The starting design, a 119-residue nanobody, had no reliably predicted position on its target, N-acetylglutamate synthase. Every structure and binding outcome described here came from computation, and none from measurement.

Target sequence: MLQYDGKTFIPQSNSSNGEVSEGTIFQYRQDGNILTGTYQGGSIVSGVLVGTVKEDGTLHFRYHHVGKDGSMRSGSCHSTPKQLDNGKIQLLERWKWMDGDQSEGESVIVEQ

Starting nanobody: EVQLQESGGGLVQAGGSLRLSCAASGRTISNLSTGWFRQAPGKEREFVAEIKGNDGSTYYADSVKGRFTISRDNAKNTVYLQMNSLKPEDTAVYYCAAGFPHWGIFDYWGQGTQVTVSS

In silico complex, binder last:
Amino acid sequence: MLQYDGKTFIPQSNSSNGEVSEGTIFQYRQDGNILTGTYQGGSIVSGVLVGTVKEDGTLHFRYHHVGKDGSMRSGSCHSTPKQLDNGKIQLLERWKWMDGDQSEGESVIVEQ
Amino acid sequence: EVQLQESGGGLVQAGGSLRLSCAASGRTISNLSTGWFRQAPGKEREFVAEIKGNDGSTYYADSVKGRFTISRDNAKNTVYLQMNSLKPEDTAVYYCAAGFPHWGIFDYWGQGTQVTVSS
């Protein structure tokens, strides 16, 4: 079973040469089936998330943060795990903002 | 540091077209995702369009699908937003954004260009 406790994730770089992302860094914690985490970096000053971990490792959580412009935003995310050849976890995220323009999309983060 | 400068805004009649440009400096944008956002008076900033850095895939808000097209010219380090069939509801300040977005959050932003669509 995949475990997320103590793991750090970063957005997947769009460069195959391994350039370090200047964006958001995610720190995940897990207690049983409960996922919590913090995130910061890029335009985000401070963020938190809370949700659940399903038996297949799928995540469902809500997130909330304060940006550098002083705005606050809240969203939801479903993440599907893929274990990479090096043993690290890749998460395909399907996200939706719950405020503002309520936009949605997909993104990928990778265990550091 | 990436600096982004928008241009091409102006006054246009409903049904008309404009092309916005976003010139980047300080860094090439070929590996960055780039997008357009807009903010009307009294409204929150909203997503308009994005072109992904890794594979060039494009994404659009429902309100602009079929009317707006995002494109990128890597040789000129510039991203474009072609806006056709403009409506008064498209009136806003348009912002260019770039970076490695997560949850649609971009790291670098331009100053904005005004687009006004008269009826």
């Amino acid at each position: 079973m995949l475990q997320y406790d103590g793991k750090t994730f970063i957005p997947q770089s769009n460069s195959s040469n391994g350039e370090v992302s200047e964006g958001t860094i995610f720190q995940y914690r897990q207690d049983g089936n409960i996922l919590t985490g913090t995130y910061q970096g890029g335009s985000i000053v401070s963020g938190v998330l809370v949700g659940t971990v399903k038996e297949d490792g799928t995540l469902h959580f809500r997130y909330h943060h304060v940006g550098k412009d002083g705005s606050m935003r809240s969203g939801s995310c479903h993440s599907t795990p893929k274990q990479l050849d090096n043993g690290k976890i890749q998460l395909l995220e399907r996200w939706k903002w719950m405020d503002g323009d309520q936009s949605e999309g997909e993104s990928v983060i990778v265990e550091q | 540091e990436v600096q982004l400068q928008e241009s091409g805004g102006g006054l246009v009649q409903a049904g008309g077209s404009l092309r916005l440009s976003c010139a980047a400096s300080g860094r090439t944008i070929s590996n960055l995702s780039t997008g357009w956002f807009r903010q009307a008076p009294g409204k929150e900033r909203e997503f308009v369009a994005e072109i992904k850095g890794n594979d060039g895939s494009t994404y659009y808000a429902d309100s602009v699908k079929g009317r707006f097209t995002i494109s990128r010219d890597n040789a000129k380090n510039t991203v474009y937003l072609q806006m056709n069939s403009l409506k008064p509801e498209d009136t806003a300040v348009y912002y260019c954004a770039a970076g490695f977005p997560h949850w649609g959050i971009f790291d670098y932003w331009g100053q904005g260009t005004q687009v006004t669509v008269s009826s």

Residues are numbered sequentially along each chain, not by an antibody scheme. All mutations were in the nanobody, and each variant was compared with its parent, the best design up to that point.

The first variant combined p.Ser33Asp in CDR1 with p.Phe100Tyr and p.Tyr108Arg in CDR3, at positions with no assignable contacts. Computed binding went down. This variant could not be placed reliably either, leaving the decline unexplained.

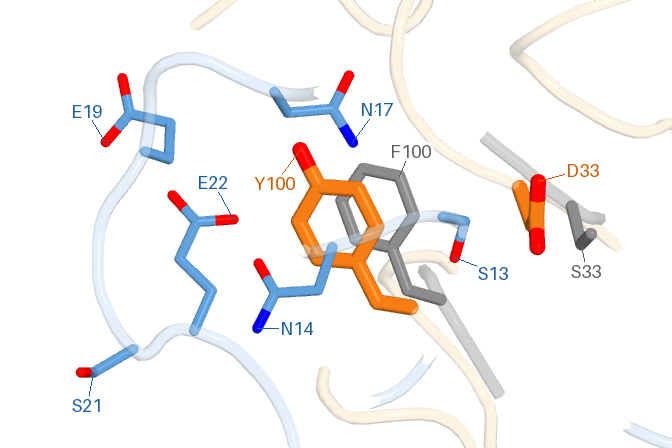
Mutations p.Phe100Tyr and p.Ser33Asp near target Ser13, Asn14 and Glu22, with old side chains gray, new ones orange and target residues blue. Only one of the repeated predictions is pictured each time, with dashes for its possible hydrogen bonds; a bond that most other predictions lack is treated as absent in the text.

The next variant, also made from the unplaced starting design, paired p.Tyr59Arg in CDR2 with p.His102Ala in CDR3. It was a better predicted binder and became the parent. A defined pose emerged, with Arg59 lying against target Trp95 and hydrogen-bonding to the backbone of target Glu104, and Ala102 resting on target Thr24 and Phe26. The smaller alanine may have let CDR3 settle, although either mutation could have been responsible.

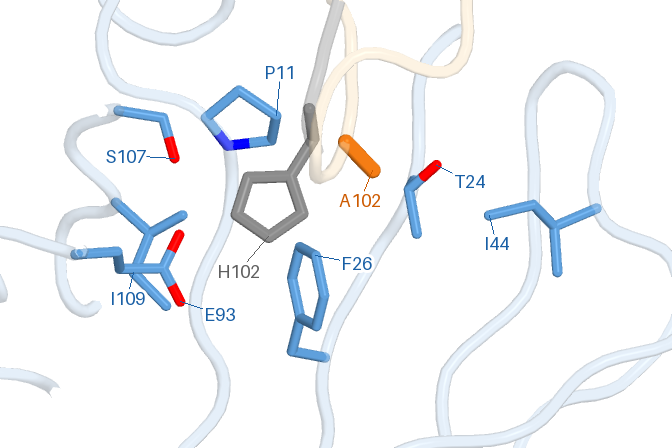
Mutation p.His102Ala beside target Pro11, Thr24 and Phe26.

In CDR3, p.Ile105Lys replaced a residue touching target Ile44 and Trp97, while p.Asp107Ser replaced one that met target Gly42 and hydrogen-bonded to the neighbouring Ser43 backbone. Computed binding fell sharply, and the pose became uncertain. A charge against hydrophobic side chains, the loss of the aspartate's bond, or both may have been to blame.

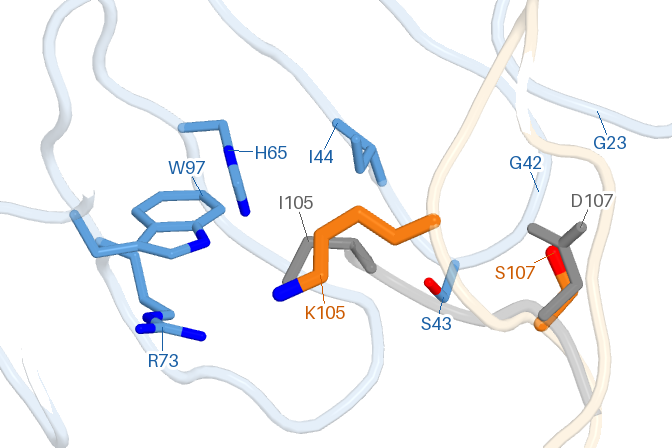
Mutations p.Ile105Lys and p.Asp107Ser, overlaid on the parent's pose, near target Ser43, Ile44 and Trp97.

Mutation p.Phe100His changed a ring that lay against target Pro11, Ser13, Asn14, Asn17 and Glu22. Predicted binding was essentially unchanged, and the parent was retained. Histidine hydrogen-bonded to Ser13 but no longer packed against Asn17 or Glu22, plausibly an even trade on this largely polar patch.

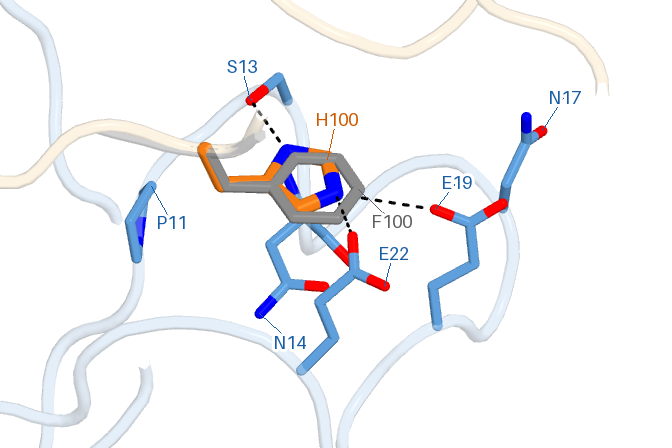
Mutation p.Phe100His beside target Pro11, Ser13 and Asn14.

Mutation p.Trp103Arg altered a CDR3 residue nestled among target Phe26, Tyr39, Phe61, Tyr63, Trp95 and Trp97 and hydrogen-bonded to target Glu93. Computed binding went up, and the mutation was carried forward. Arginine kept much of the aromatic packing, formed a salt bridge with Glu93, and hydrogen-bonded to target Tyr28 and, through its backbone, to target Ser107. It probably suited this pocket because its long side chain can lie against rings while bringing a positive charge to the acid among them.

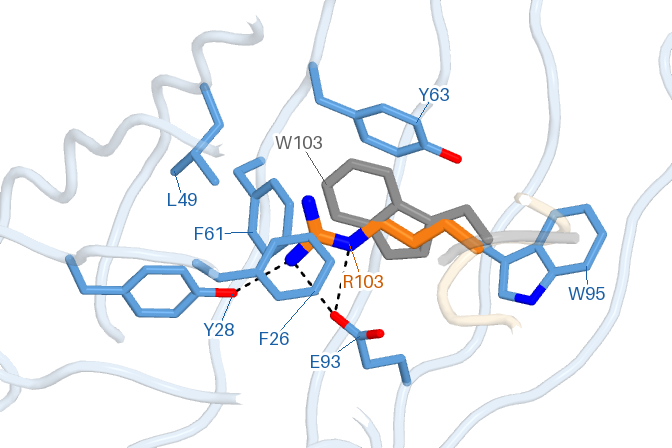
Mutation p.Trp103Arg among target Phe26, Tyr28, Glu93 and Trp95.

Three mutations then came together: p.Arg27Gln at a CDR1 salt bridge to target Glu22, p.Lys52Arg at a CDR2 hydrogen bond to the target's Glu106 backbone, and p.Arg103Trp in the pocket. The result was a much poorer predicted binder. Arg52 kept the backbone bond, but Gln27 only grazed the target, and Trp103 packed without pairing with the charge of Glu93. Losing both salt bridges was the likeliest cause.

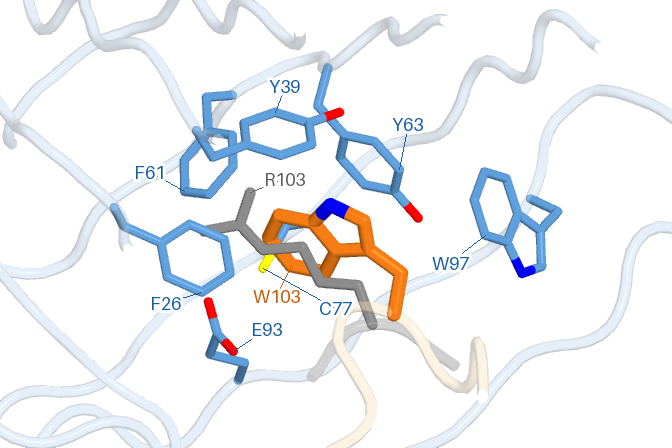
Mutation p.Arg103Trp among target Phe26, Tyr63, Glu93 and Trp97.

Mutation p.Leu32Tyr, at a CDR1 position without lasting target contact, was combined with p.Phe100His, where phenylalanine touched target Pro11, Ser13 and Asn14. Computed binding dropped steeply, and no dependable pose remained. The contacts offered no explanation, particularly as the histidine alone had been neutral in an earlier parent.

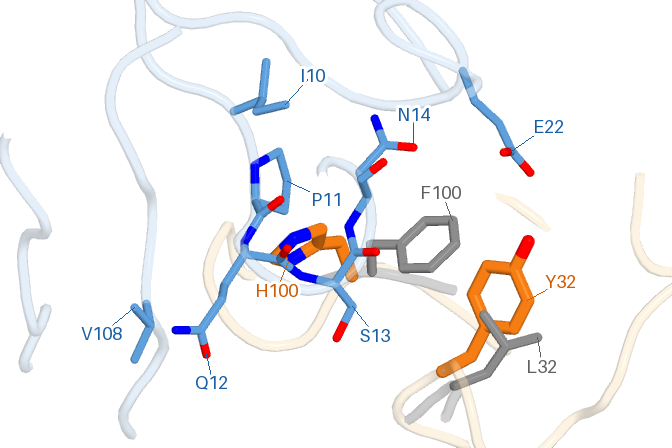
Mutations p.Phe100His and p.Leu32Tyr, overlaid on the parent's pose, near target Pro11, Asn14 and Glu22.

Together, p.Arg59Gly and p.Arg103Val replaced the arginine bonded to target Glu104 and the one paired with target Glu93. This variant was a far poorer predicted binder and could not be placed with confidence. Neither replacement has arginine's reach or charge, so two anchors were probably lost at once.

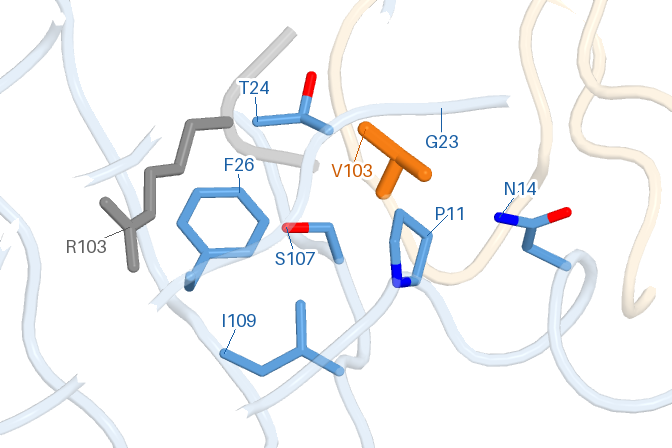
Mutation p.Arg103Val, overlaid on the parent's pose, near target Pro11, Phe26 and Ser107.

Mutation p.Gly104Leu added a side chain where CDR3 just brushed target Trp95 and Trp97. Computed binding went down heavily, leaving the pose undefined. There may have been no room for leucine, or the loop may have needed backbone angles that glycine adopts more easily.

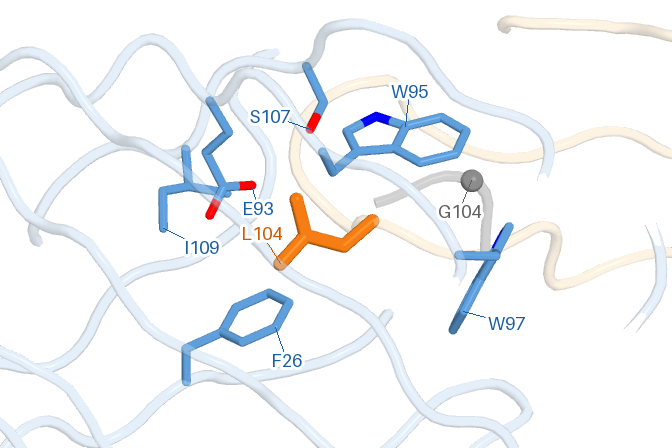
Mutation p.Gly104Leu, overlaid on the parent's pose, beside target Trp95 and Trp97.

Two CDR3 rings were exchanged in p.Phe100Gln and p.Phe106Ala. The former had rested on target Pro11, Ser13 and Asn14, while the latter residue had hydrogen-bonded to target Ser43 through its backbone. Computed binding fell a long way, and the nanobody's position was no longer clear. Ring packing at position 100 may have mattered, or Phe106 may have supported the loop's shape, but the two effects could not be separated.

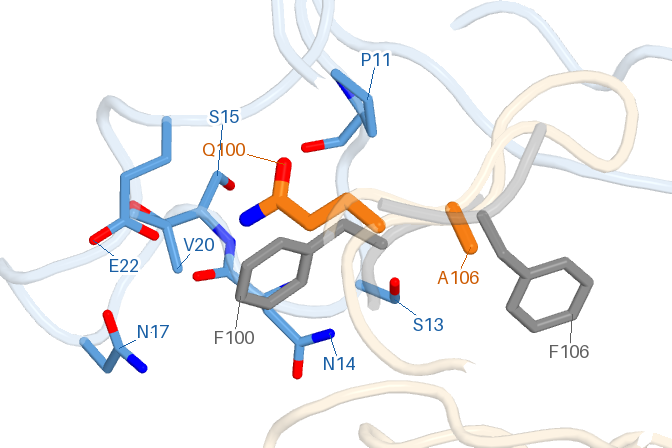
Mutations p.Phe100Gln and p.Phe106Ala, shown with target Pro11, Ser13 and Asn14.

On its own, p.Arg103Ser shortened the residue that reached between the target's aromatic rings to Glu93. Predicted binding was much poorer, with no reliable pose. Serine presumably could neither fill the pocket nor balance its charge.

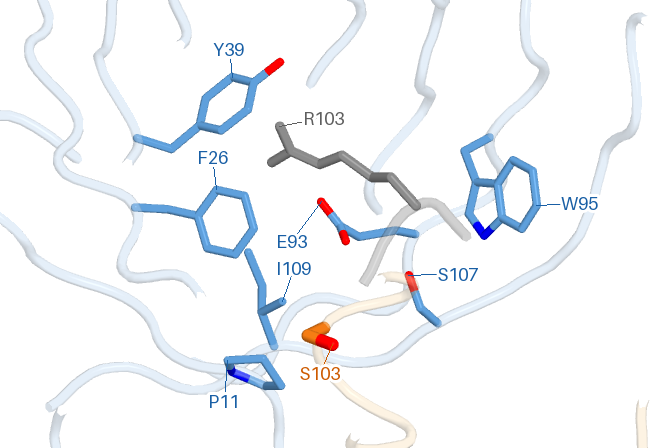
Mutation p.Arg103Ser, overlaid on the parent's pose, near target Phe26, Glu93 and Trp95.

Mutation p.Ala102Ser added a hydroxyl to the small side chain lying on target Phe26. The variant was a poorer predicted binder. Serine touched target Pro11 as well as Phe26, but in CDR2, Lys52 and Arg59 lost their bonds to the target backbone, and Arg59 left target Trp95. A polar group in this nonpolar spot may have shifted the way the nanobody sat.

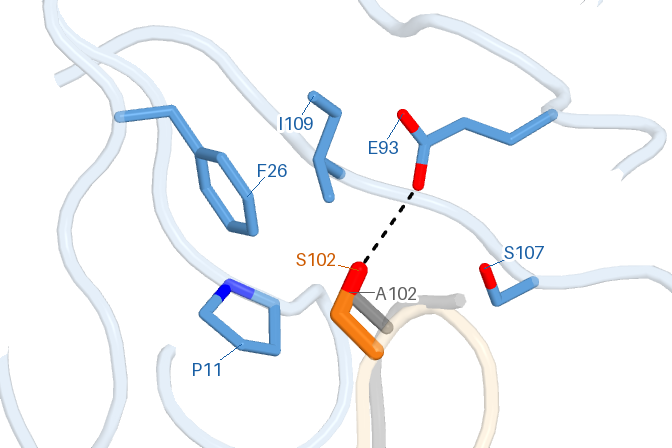
Mutation p.Ala102Ser beside target Pro11 and Phe26.

Mutation p.Leu32Tyr was then paired with p.Pro101Gly; the leucine had no persistent target contact, and the proline only skimmed target Ser107. Computed binding rose sharply, and both mutations were kept. The new residues made only light contact, Tyr32 with target Glu22 and Gly101 with target Glu106, Ser107 and Val108. Elsewhere in CDR3, however, Phe100 exchanged its packing against target Ser13 for a backbone hydrogen bond and reached target Gly23, while Asp107 gained a bond to target Ser43. Replacing rigid proline with flexible glycine may have let the loop seat more closely, although neither mutation was tested alone.

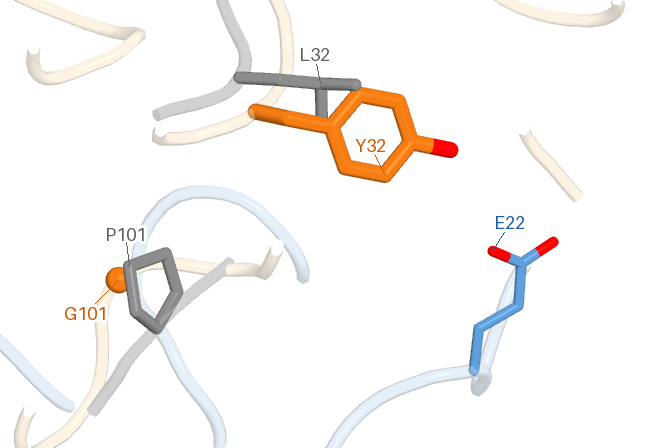
Mutations p.Pro101Gly and p.Leu32Tyr, shown with target Glu22.

The next variant carried p.Ser33Asp, p.Phe100His and p.Phe106Tyr. Ser33 had no regular contact, Phe100 lay against target Pro11, Asn14, Glu22 and Gly23, and the Phe106 backbone bonded to target Ser43. It was a better predicted binder and became the parent. His100 preserved the contacts of phenylalanine and added a hydrogen bond to target Asn14, whereas Asp33 made no steady contact and Tyr106 kept the same backbone bond. The added bond was a plausible but unproven source of the gain. Tyr32 and His100 had fared badly together in a design that still had Pro101, so their effect seemed to depend on the surrounding sequence.

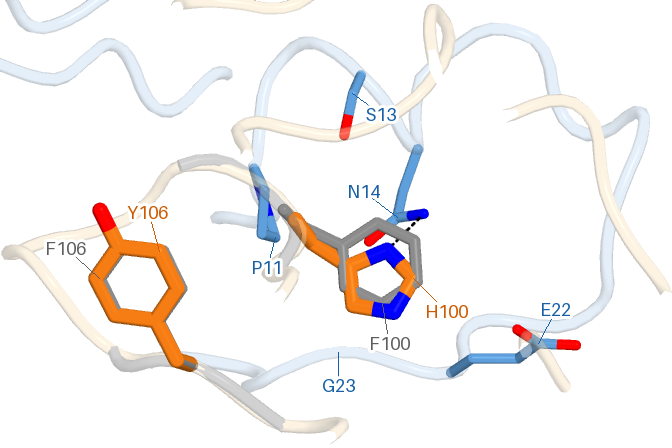
Mutations p.Phe100His and p.Phe106Tyr, shown with target Pro11, Ser13, Asn14 and Glu22.

Mutation p.Arg103Phe, at the pocket residue paired with target Glu93, was combined with p.Tyr108Asn, where tyrosine grazed target Glu22. Computed binding went down markedly. Phe103 lay among the target's rings but had neither the salt bridge nor the hydrogen bond to target Tyr28, and Asn108 made no lasting contact. Aromatic packing apparently could not replace those polar interactions, though the second mutation may have contributed.

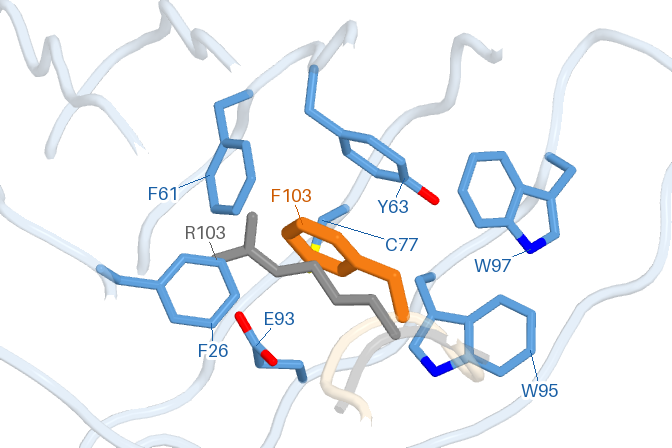
Mutation p.Arg103Phe among target Phe26, Phe61, Tyr63, Glu93 and Trp95.

The adjacent mutations p.Ala102Val and p.Arg103Leu changed the alanine on target Pro11 and Phe26 and the arginine in the pocket. This was a far poorer predicted binder. Valine additionally touched target Ser107 and Ile109, and leucine met several of the pocket's rings but could not pair with Glu93. The nanobody's Arg27 also lost its salt bridge to target Glu22, and Arg59 its packing against target Trp95. The extra hydrophobic contact probably failed to compensate for the missing charge pairs.

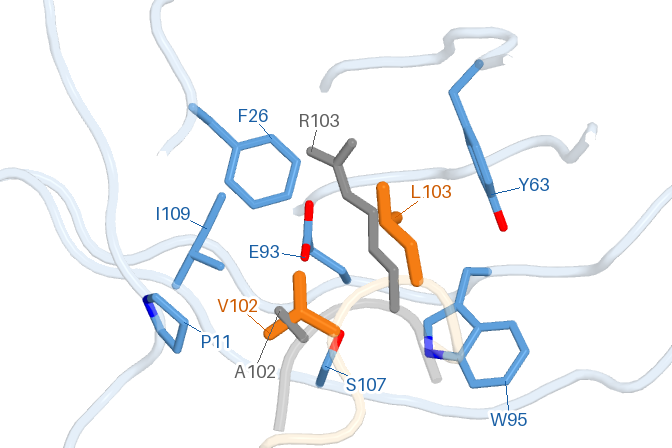
Mutations p.Arg103Leu and p.Ala102Val near target Pro11, Phe26, Glu93 and Ile109.

Mutation p.Asn31Thr changed a CDR1 residue that lightly touched target Ser13. Computed binding stayed about level, and the parent was retained. Threonine made the same faint contact, suggesting that this peripheral position accepted either small polar side chain.

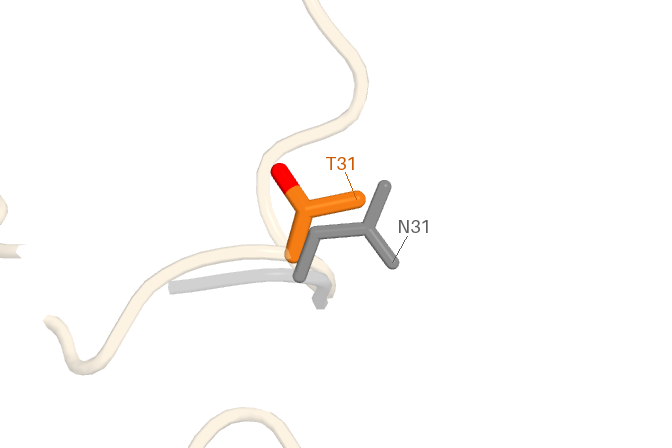
Mutation p.Asn31Thr, with no target residue close enough to be drawn.

The best design overall carried p.Leu32Tyr, p.Ser33Asp, p.Tyr59Arg, p.Phe100His, p.Pro101Gly, p.His102Ala, p.Trp103Arg and p.Phe106Tyr. It was a far better predicted binder than the starting design, and its interface was modelled with confidence.

Final nanobody: EVQLQESGGGLVQAGGSLRLSCAASGRTISNYDTGWFRQAPGKEREFVAEIKGNDGSTRYADSVKGRFTISRDNAKNTVYLQMNSLKPEDTAVYYCAAGHGARGIYDYWGQGTQVTVSS

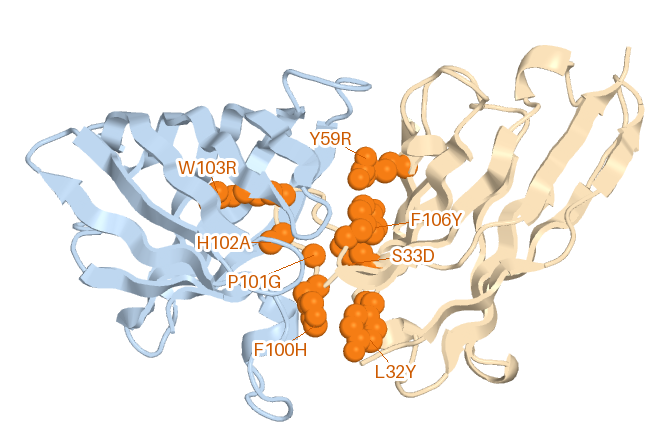
The whole final complex, with the target pale blue, the nanobody pale orange and the side chains that differ from the start shown as orange spheres.

Against this target, the predictions favored above all an arginine at nanobody position 103, reaching into the aromatic pocket to pair with target Glu93. Around it, they favored a ring at 100, with histidine able to bond to the target's Ser13 or Asn14; a small nonpolar alanine at 102 against target Pro11 and Phe26; and glycine at 104. Glycine at 101 was favored together with tyrosine at 32. Further along CDR3, hydrophobic Ile105 lay on target Ile44, while Asp107 and the backbone of residue 106 bonded to target Ser43. Outside that loop, Arg27 paired with target Glu22, Lys52 and Arg59 bonded to the target backbone at Glu106 and Glu104, and framework residues Glu46 and Phe47 met the target loop around Asp101. The predictions disfavored every variant that replaced Arg103 with an uncharged residue, whether small, aliphatic or aromatic, as well as a hydroxyl at 102 and bulk at 104. They also went against a charge at 105 and the loss of Arg27, Arg59, Asp107 or the rings at 100 and 106, though these changes were seen only in combinations.